An exposed valine on a β-strand lay at the heart of the site, with hydrophobic neighbours close by and charged residues farther out. It belonged to the target, a sugar 3,4-ketoisomerase QdtA cupin domain-containing protein from an unclassified Nonlabens.

Target sequence, possibly a single domain: MIKPRLINGGIARDHRGSITFNNDLDLTAVKRMYCVHNENTDLRRGWQGHRIEQRWFTAIQGSFKVDLVHLDSFDVKMDYHSSFVLTGDISQTLWIPAGYVSCIKANTLENKLLIFADYKMGEIEDEYRFDLGHFNLF

Starting minibinder, 67 residues: MEIFSAEDLEGLSPEQLRVAEVINEFYYQEYMPPNPEKRKALREAFLEKLKKSPQAAFDYLNELVRQ

Predicted starting complex, target first:
């Protein structure tokens, strides 16, 4: 089973401000980009994900908790849930392999989560959605 | 509830203070340990890592949320 992981970058600062960068992040496969904003800190956006498409999550403003469920592992009740926290105050990107659904919760009212994906919208039929209570995690 | 006291935060850089605030919000919302001794031990561990770097402290937070 391929597991999600955090890809670390850095922040360079001087009198002009800062540059947040991630030189270990490979963007070669990326074909789509979008940005999520949750209107409040109680909102959970999920469960939603893909069996073929992979995604990259980067907090560019505020902070988030991201819960992930591996669908095949859930079906056999084996180590299916992972949690990650992301903040725009450090340079990290959460890489999410194929086979995971996500639930996104903002921890700050000002928040923006930048998402890359490796398929264009509508290119394949690969969207999976479940009610928030489906996995009995919330 | 705050995981760090004002004394804990003395002398920290602006970057360390911003990450301390993020840790406090996540930890309080997601991880309120049930007893004072465990809360104190985790606070001390977070503070030690935060003094090394903001990244080290946030990595530790991520380790805890995955448990």
């Amino acid at each position: 089973m391929i597991k999600p992981r955090l890809i670390n970058g850095g922040i360079a600062r001087d009198h002009r401000g800062s540059i947040t960068f991630n030189n270990d992040l490979d963007l070669t496969a990326v074909k789509r980009m979008y940005c999520v904003h949750n209107e409040n800190t109680d909102l959970r956006r999920g469960w939603q994900g893909h069996r073929i498409e992979q995604r990259w999550f980067t907090a560019i403003q505020g902070s988030f908790k991201v819960d992930l469920v591996h669908l095949d592992s859930f079906d056999v009740k084996m180590d299916y849930h992972s949690s990650f926290v992301l903040t725009g105050d450090i340079s990290q990107t959460l890489w999410i392999p194929a086979g995971y659904v996500s639930c996104i919760k903002a921890n700050t009212l000002e928040n923006k989560l930048l998402i890359f994906a490796d398929y264009k919208m509508g290119e394949i039929e690969d969207e999976y959605r479940f009610d928030l209570g489906h996995f009995n995690l919330f | 509830m705050e995981i760090f006291s004002a004394e804990d935060l003395e002398g920290l850089s602006p970057e360390q203070l911003r990450v301390a605030e993020v840790i406090n919000e996540f930890y309080y919302q997601e991880y309120m340990p049930p007893n004072p001794e465990k809360r104190k031990a985790l606070r001390e561990a977070f503070l030690e890592k935060l003094k090394k770097s903001p990244q080290a402290a946030f990595d530790y937070l991520n380790e805890l949320v995955r448990q």

The binder met this valine, V85, and its surroundings through helices 1 and 3. Each step mutated the baseline, the best design so far, and was compared with it. All structures and changes in binding described here were predicted by computation, and none was measured.

## Step 1: F26L

F26, on binder helix 1, lay against target F64, K65, V85 and N107. With leucine there, the design ranked lower and was set aside. No reliable pose emerged, but the smaller side chain may have covered this patch less well.

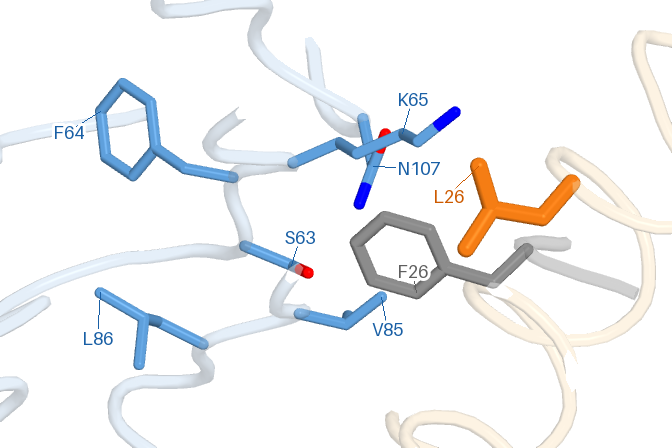
F26L near target F64, K65, V85 and N107, with the old side chain gray, the new one orange and target residues blue. Throughout, dashed lines are the polar contacts of just the one model drawn; only those that persist from model to model count as bonds in the text.

## Step 2: N62D

N62, on helix 3, touched target L6 and V85 and hydrogen-bonded to the V85 backbone. Aspartate was predicted to destabilize the complex greatly and was rejected. The binder could not be placed with confidence; plausibly, it had exchanged a needed hydrogen-bond donor for a partly buried charge.

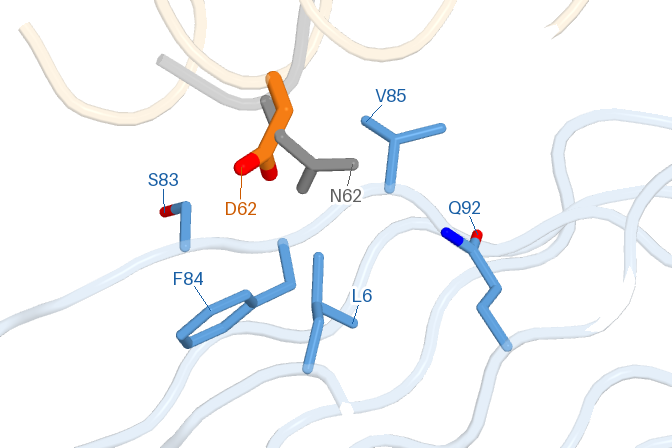
N62D beside target L6, F84 and V85.

## Step 3: L61N

The neighbouring L61 rested on target V85. The asparagine variant ranked far lower, so leucine stayed. Its pose was uncertain, though a polar amide was probably a poor partner for the valine's methyl groups.

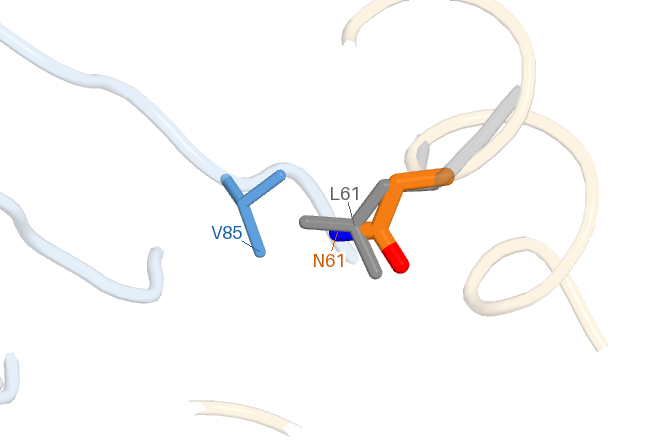
L61N, laid onto the earlier design's pose, beside target V85.

## Step 4: F58I+V65L

On helix 3, F58 contacted target V85, L86, T87 and I90, while V65 covered target S83, F84 and V85. The double mutant ranked higher and became the baseline. I58 retained T87 and I90, L65 retained S83 and F84, and binder R66 left target F84. The shrinking footprint suggested that fit mattered more than reach, although neither mutation was isolated here.

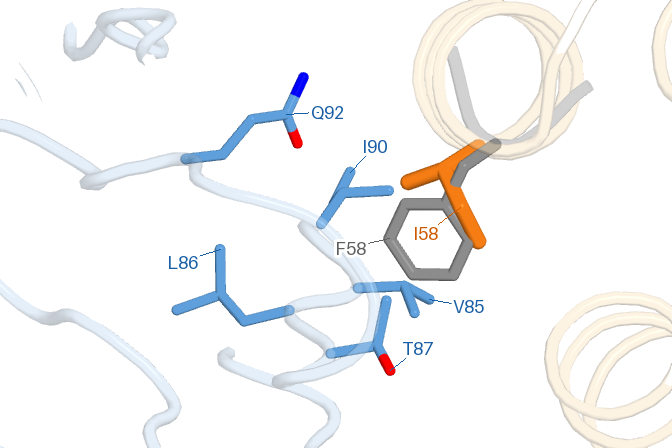
F58I among target V85, L86, T87 and I90.

## Step 5: E15Q+F26W+E30L+L65I

On helix 1, E15 and E30 formed salt bridges with target R13 and K65, respectively, and F26 now lacked a steady partner. Binder L65 lay on target S83 and F84. The four mutations left the ranking essentially unchanged and were not kept.

Q15 hydrogen-bonded to target R13 and the D89 backbone, W26 met target K65, V85 and N107, and I65 added V85. However, L30 made no lasting contact, and binder Q55 lost its hydrogen bond to target N8. Gains and losses may have cancelled.

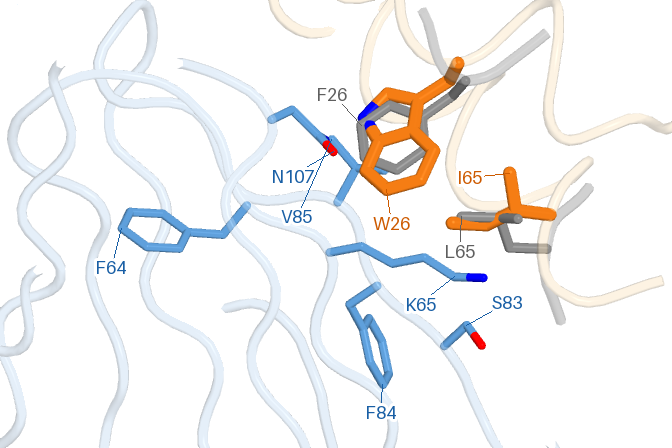
L65I and F26W with target K65, S83, F84, V85 and N107.

## Step 6: E15V+E30M

Hydrophobic residues replaced the same glutamates, the partners of target R13 and K65. Predicted binding was about the same, and the baseline stood. V15 only grazed target R13 and D89, and M30 had no stable contact. The salt bridges perhaps contributed little, as is common where water competes for charged groups.

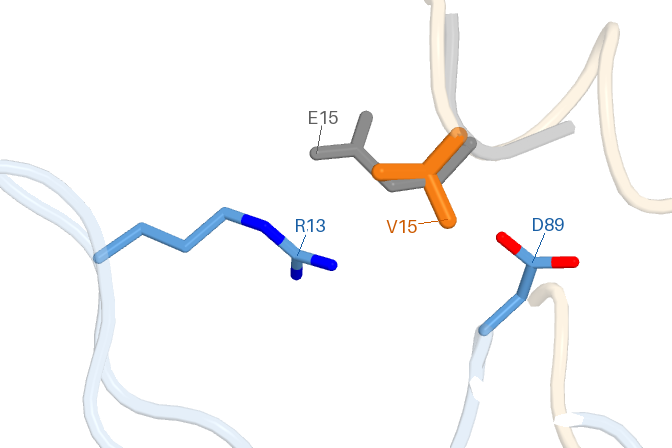
E15V near target R13 and D89.

## Step 7: E15Q+E25D

E15 was still paired with target R13, while E25, on the same helix, brushed target N107. Together the mutations were predicted to stabilize the complex, and both were carried forward. Q15 hydrogen-bonded to R13 and the D89 backbone, D25 skimmed N107 and T108, and binder V22 settled onto target T87. Glutamine's ability to donate hydrogen bonds may have helped, but the same bonds had accompanied no net gain in step 5, so credit remained unassigned.

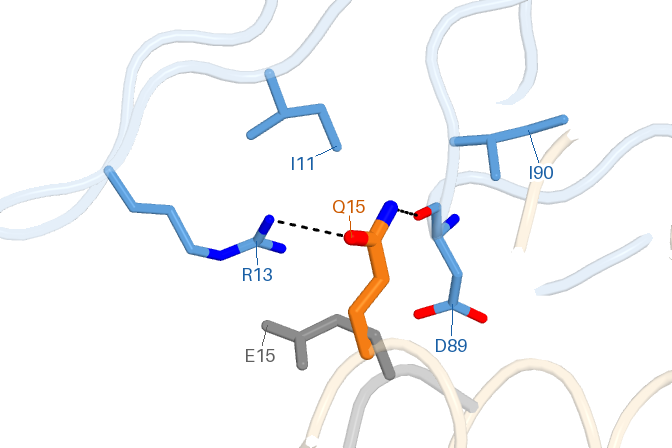
E15Q with target I11, R13, D89 and I90.

## Step 8: Q55T

Q55, on helix 3, leaned on target N8. Threonine ranked about level with it and was not adopted. The shorter residue scarcely reached N8 and I90, suggesting that this contact was dispensable.

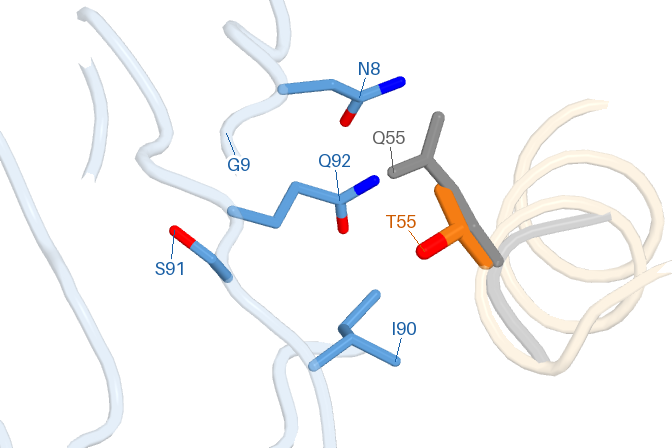
Q55T near target N8, G9 and I90.

## Step 9: I58F

I58, which sat against target T87 and I90, reverted to phenylalanine. This variant was expected to be a much weaker binder and was discarded. The ring regained target V85 and L86, while binder Q55 lost its packing against N8. Aromatic bulk probably fitted poorly, at least alongside L65, which supported a role for isoleucine in step 4.

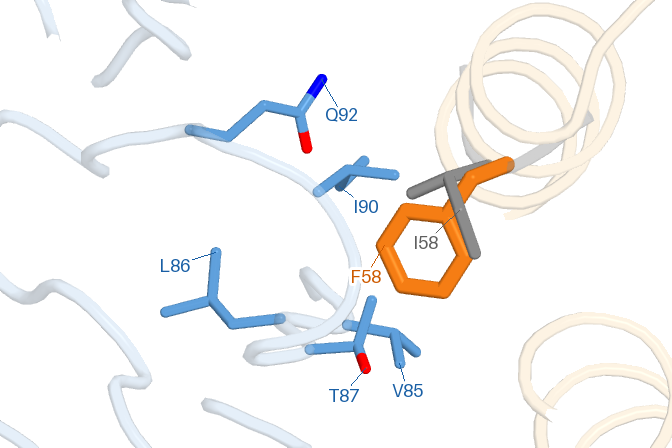
I58F among target V85, L86, T87 and I90.

## Step 10: Q29E

Q29, on helix 1, hydrogen-bonded to target K105. Glutamate made no appreciable difference to the ranking, and glutamine remained. Despite its complementary charge, E29 made only glancing contact with K105 and N107; loose attraction may have offset the lost bond.

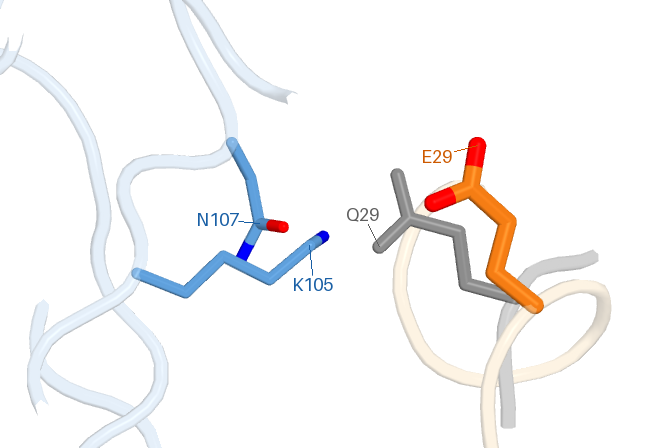
Q29E beside target K105 and N107.

## Step 11: I58E

Glutamate replaced the isoleucine facing target T87 and I90. A large destabilization of the complex was predicted, so I58 was retained. There was no dependable pose to inspect, but stripping water from a carboxylate against this largely nonpolar surface was probably costly.

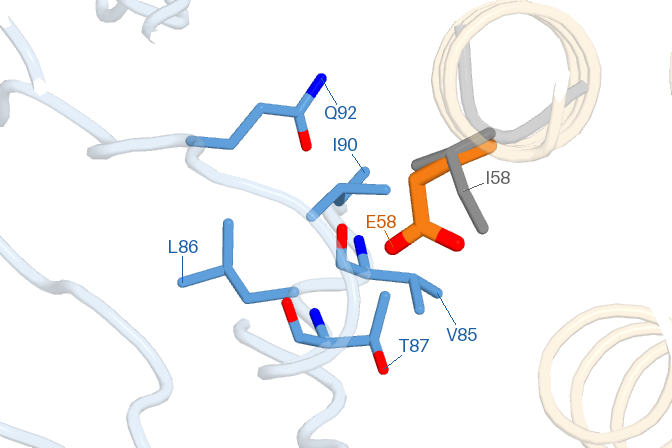
I58E with target V85, T87 and I90.

## Step 12: R66N

R66, at the end of helix 3, had no persistent target contact in the baseline. Asparagine ranked higher and was kept. N66 lay against target S82 and hydrogen-bonded to the S83 backbone. A short amide seemed better suited to the strand than a long, flexible arginine.

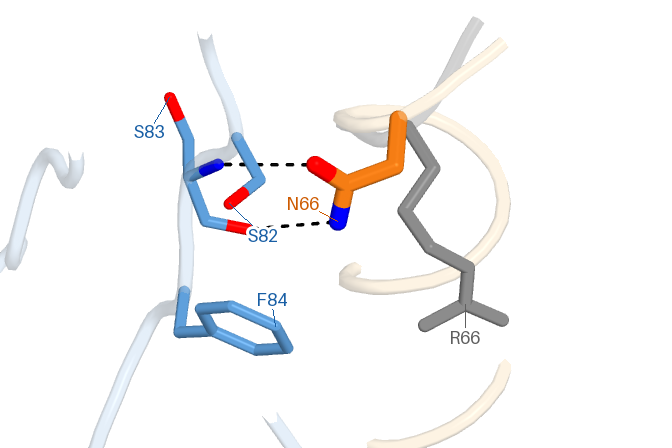
R66N alongside target S82, S83 and F84.

## Step 13: Y28K

Y28, on helix 1, did not steadily engage the target. The lysine variant was expected to be a stronger binder and became the baseline. K28 also lacked a partner, but binder Q29 hydrogen-bonded to target K105 and touched N107, and binder Q55 reached target I90. The effect was presumably indirect, perhaps through charge or helix stability.

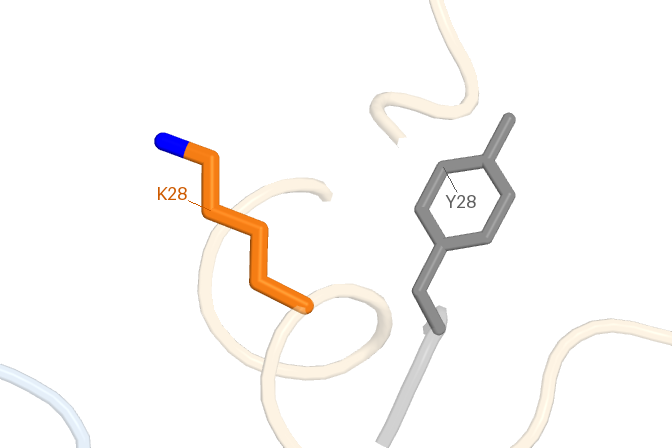
Y28K, with the old binder laid onto the new pose and no target residue close enough to draw.

## Step 14: Q29V+S53G

Q29 engaged target K105 and N107, whereas S53, in a binder loop, had no regular contact. The pair ranked lower and was dropped. V29 still touched N107 and bonded to K105 through its own backbone, and G53 remained unengaged. Binder D25 gained target T108, but V22, F26 and Q55 lost target S63, K65 and I90, respectively. Either valine's weaker helix preference or a looser loop could have been responsible.

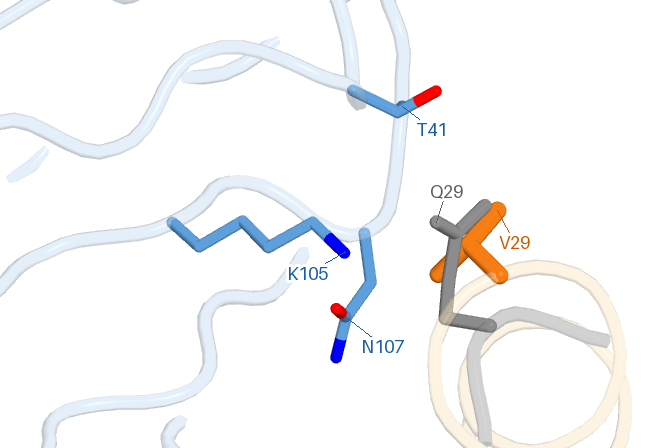
Q29V near target T41, K105 and N107.

## Step 15: R18Q+I58L

R18, on helix 1, formed a salt bridge with target D89 but lay near the like-charged R13; I58 contacted target T87 and I90. The variant ranked about equally, leaving the baseline in place.

Q18 still touched D89, L58 met V85 and I90, and binder V19 gained I90. Binder Q15 lost its bond to the D89 backbone, and Q55 left N8. Relief of repulsion may have balanced these losses, and leucine appeared tolerable in this combination.

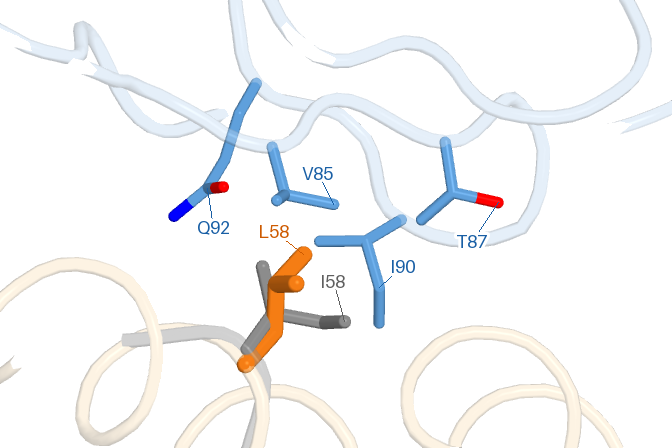
I58L among target V85, T87 and I90.

## Step 16: E2K+I3L+Q15D+Y31G

Q15 hydrogen-bonded to target R13 and the D89 backbone, while the binder's loop residues E2, I3 and Y31 had no sustained contacts. The combination was predicted to stabilize the complex and was accepted.

D15 formed a salt bridge with R13, and the new loop residues stayed unengaged. Binder R18 lost its salt bridge to D89, and V22 and F26 lost target S63 and K65, respectively. These contacts did not clearly explain the gain, and no single mutation could be credited.

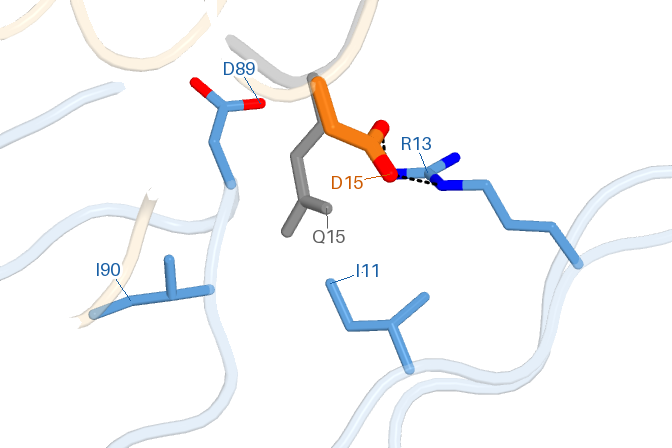
Q15D with target I11, R13, D89 and I90.

## The resulting design

The best design came from step 16 and ranked far higher than the start. It carried E2K+I3L+E15D+E25D+Y28K+Y31G+F58I+V65L+R66N.

Final sequence: MKLFSAEDLEGLSPDQLRVAEVINDFYKQEGMPPNPEKRKALREAFLEKLKKSPQAAIDYLNELLNQ

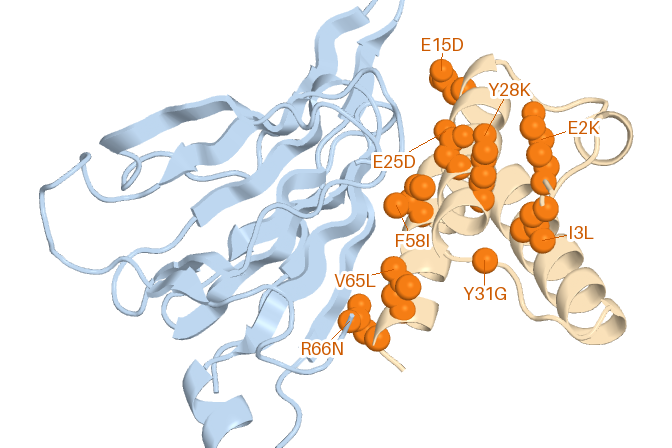
The final complex, with the target pale blue, the binder pale orange and side chains that differ from the start as orange spheres.

The predictions favored hydrophobic cover for the target's surface from S83 to I90: binder F26 and L61 over V85, L65 over S83 and F84, and a medium-sized aliphatic residue at position 58 against T87 and I90. They also favored neutral amides at binder positions 62 and 66, hydrogen-bonded to the strand's backbone. The rim was more permissive. Binder D15, Q29 and E30 ended up facing target R13, K105 and K65 with complementary polar or acidic groups, but each position tolerated some substitution, as did position 55.

The changes the predictions most strongly disfavored were a carboxylate at binder position 58 or 62, a polar asparagine at 61 and phenylalanine at 58 alongside L65, with a smaller penalty for leucine at 26.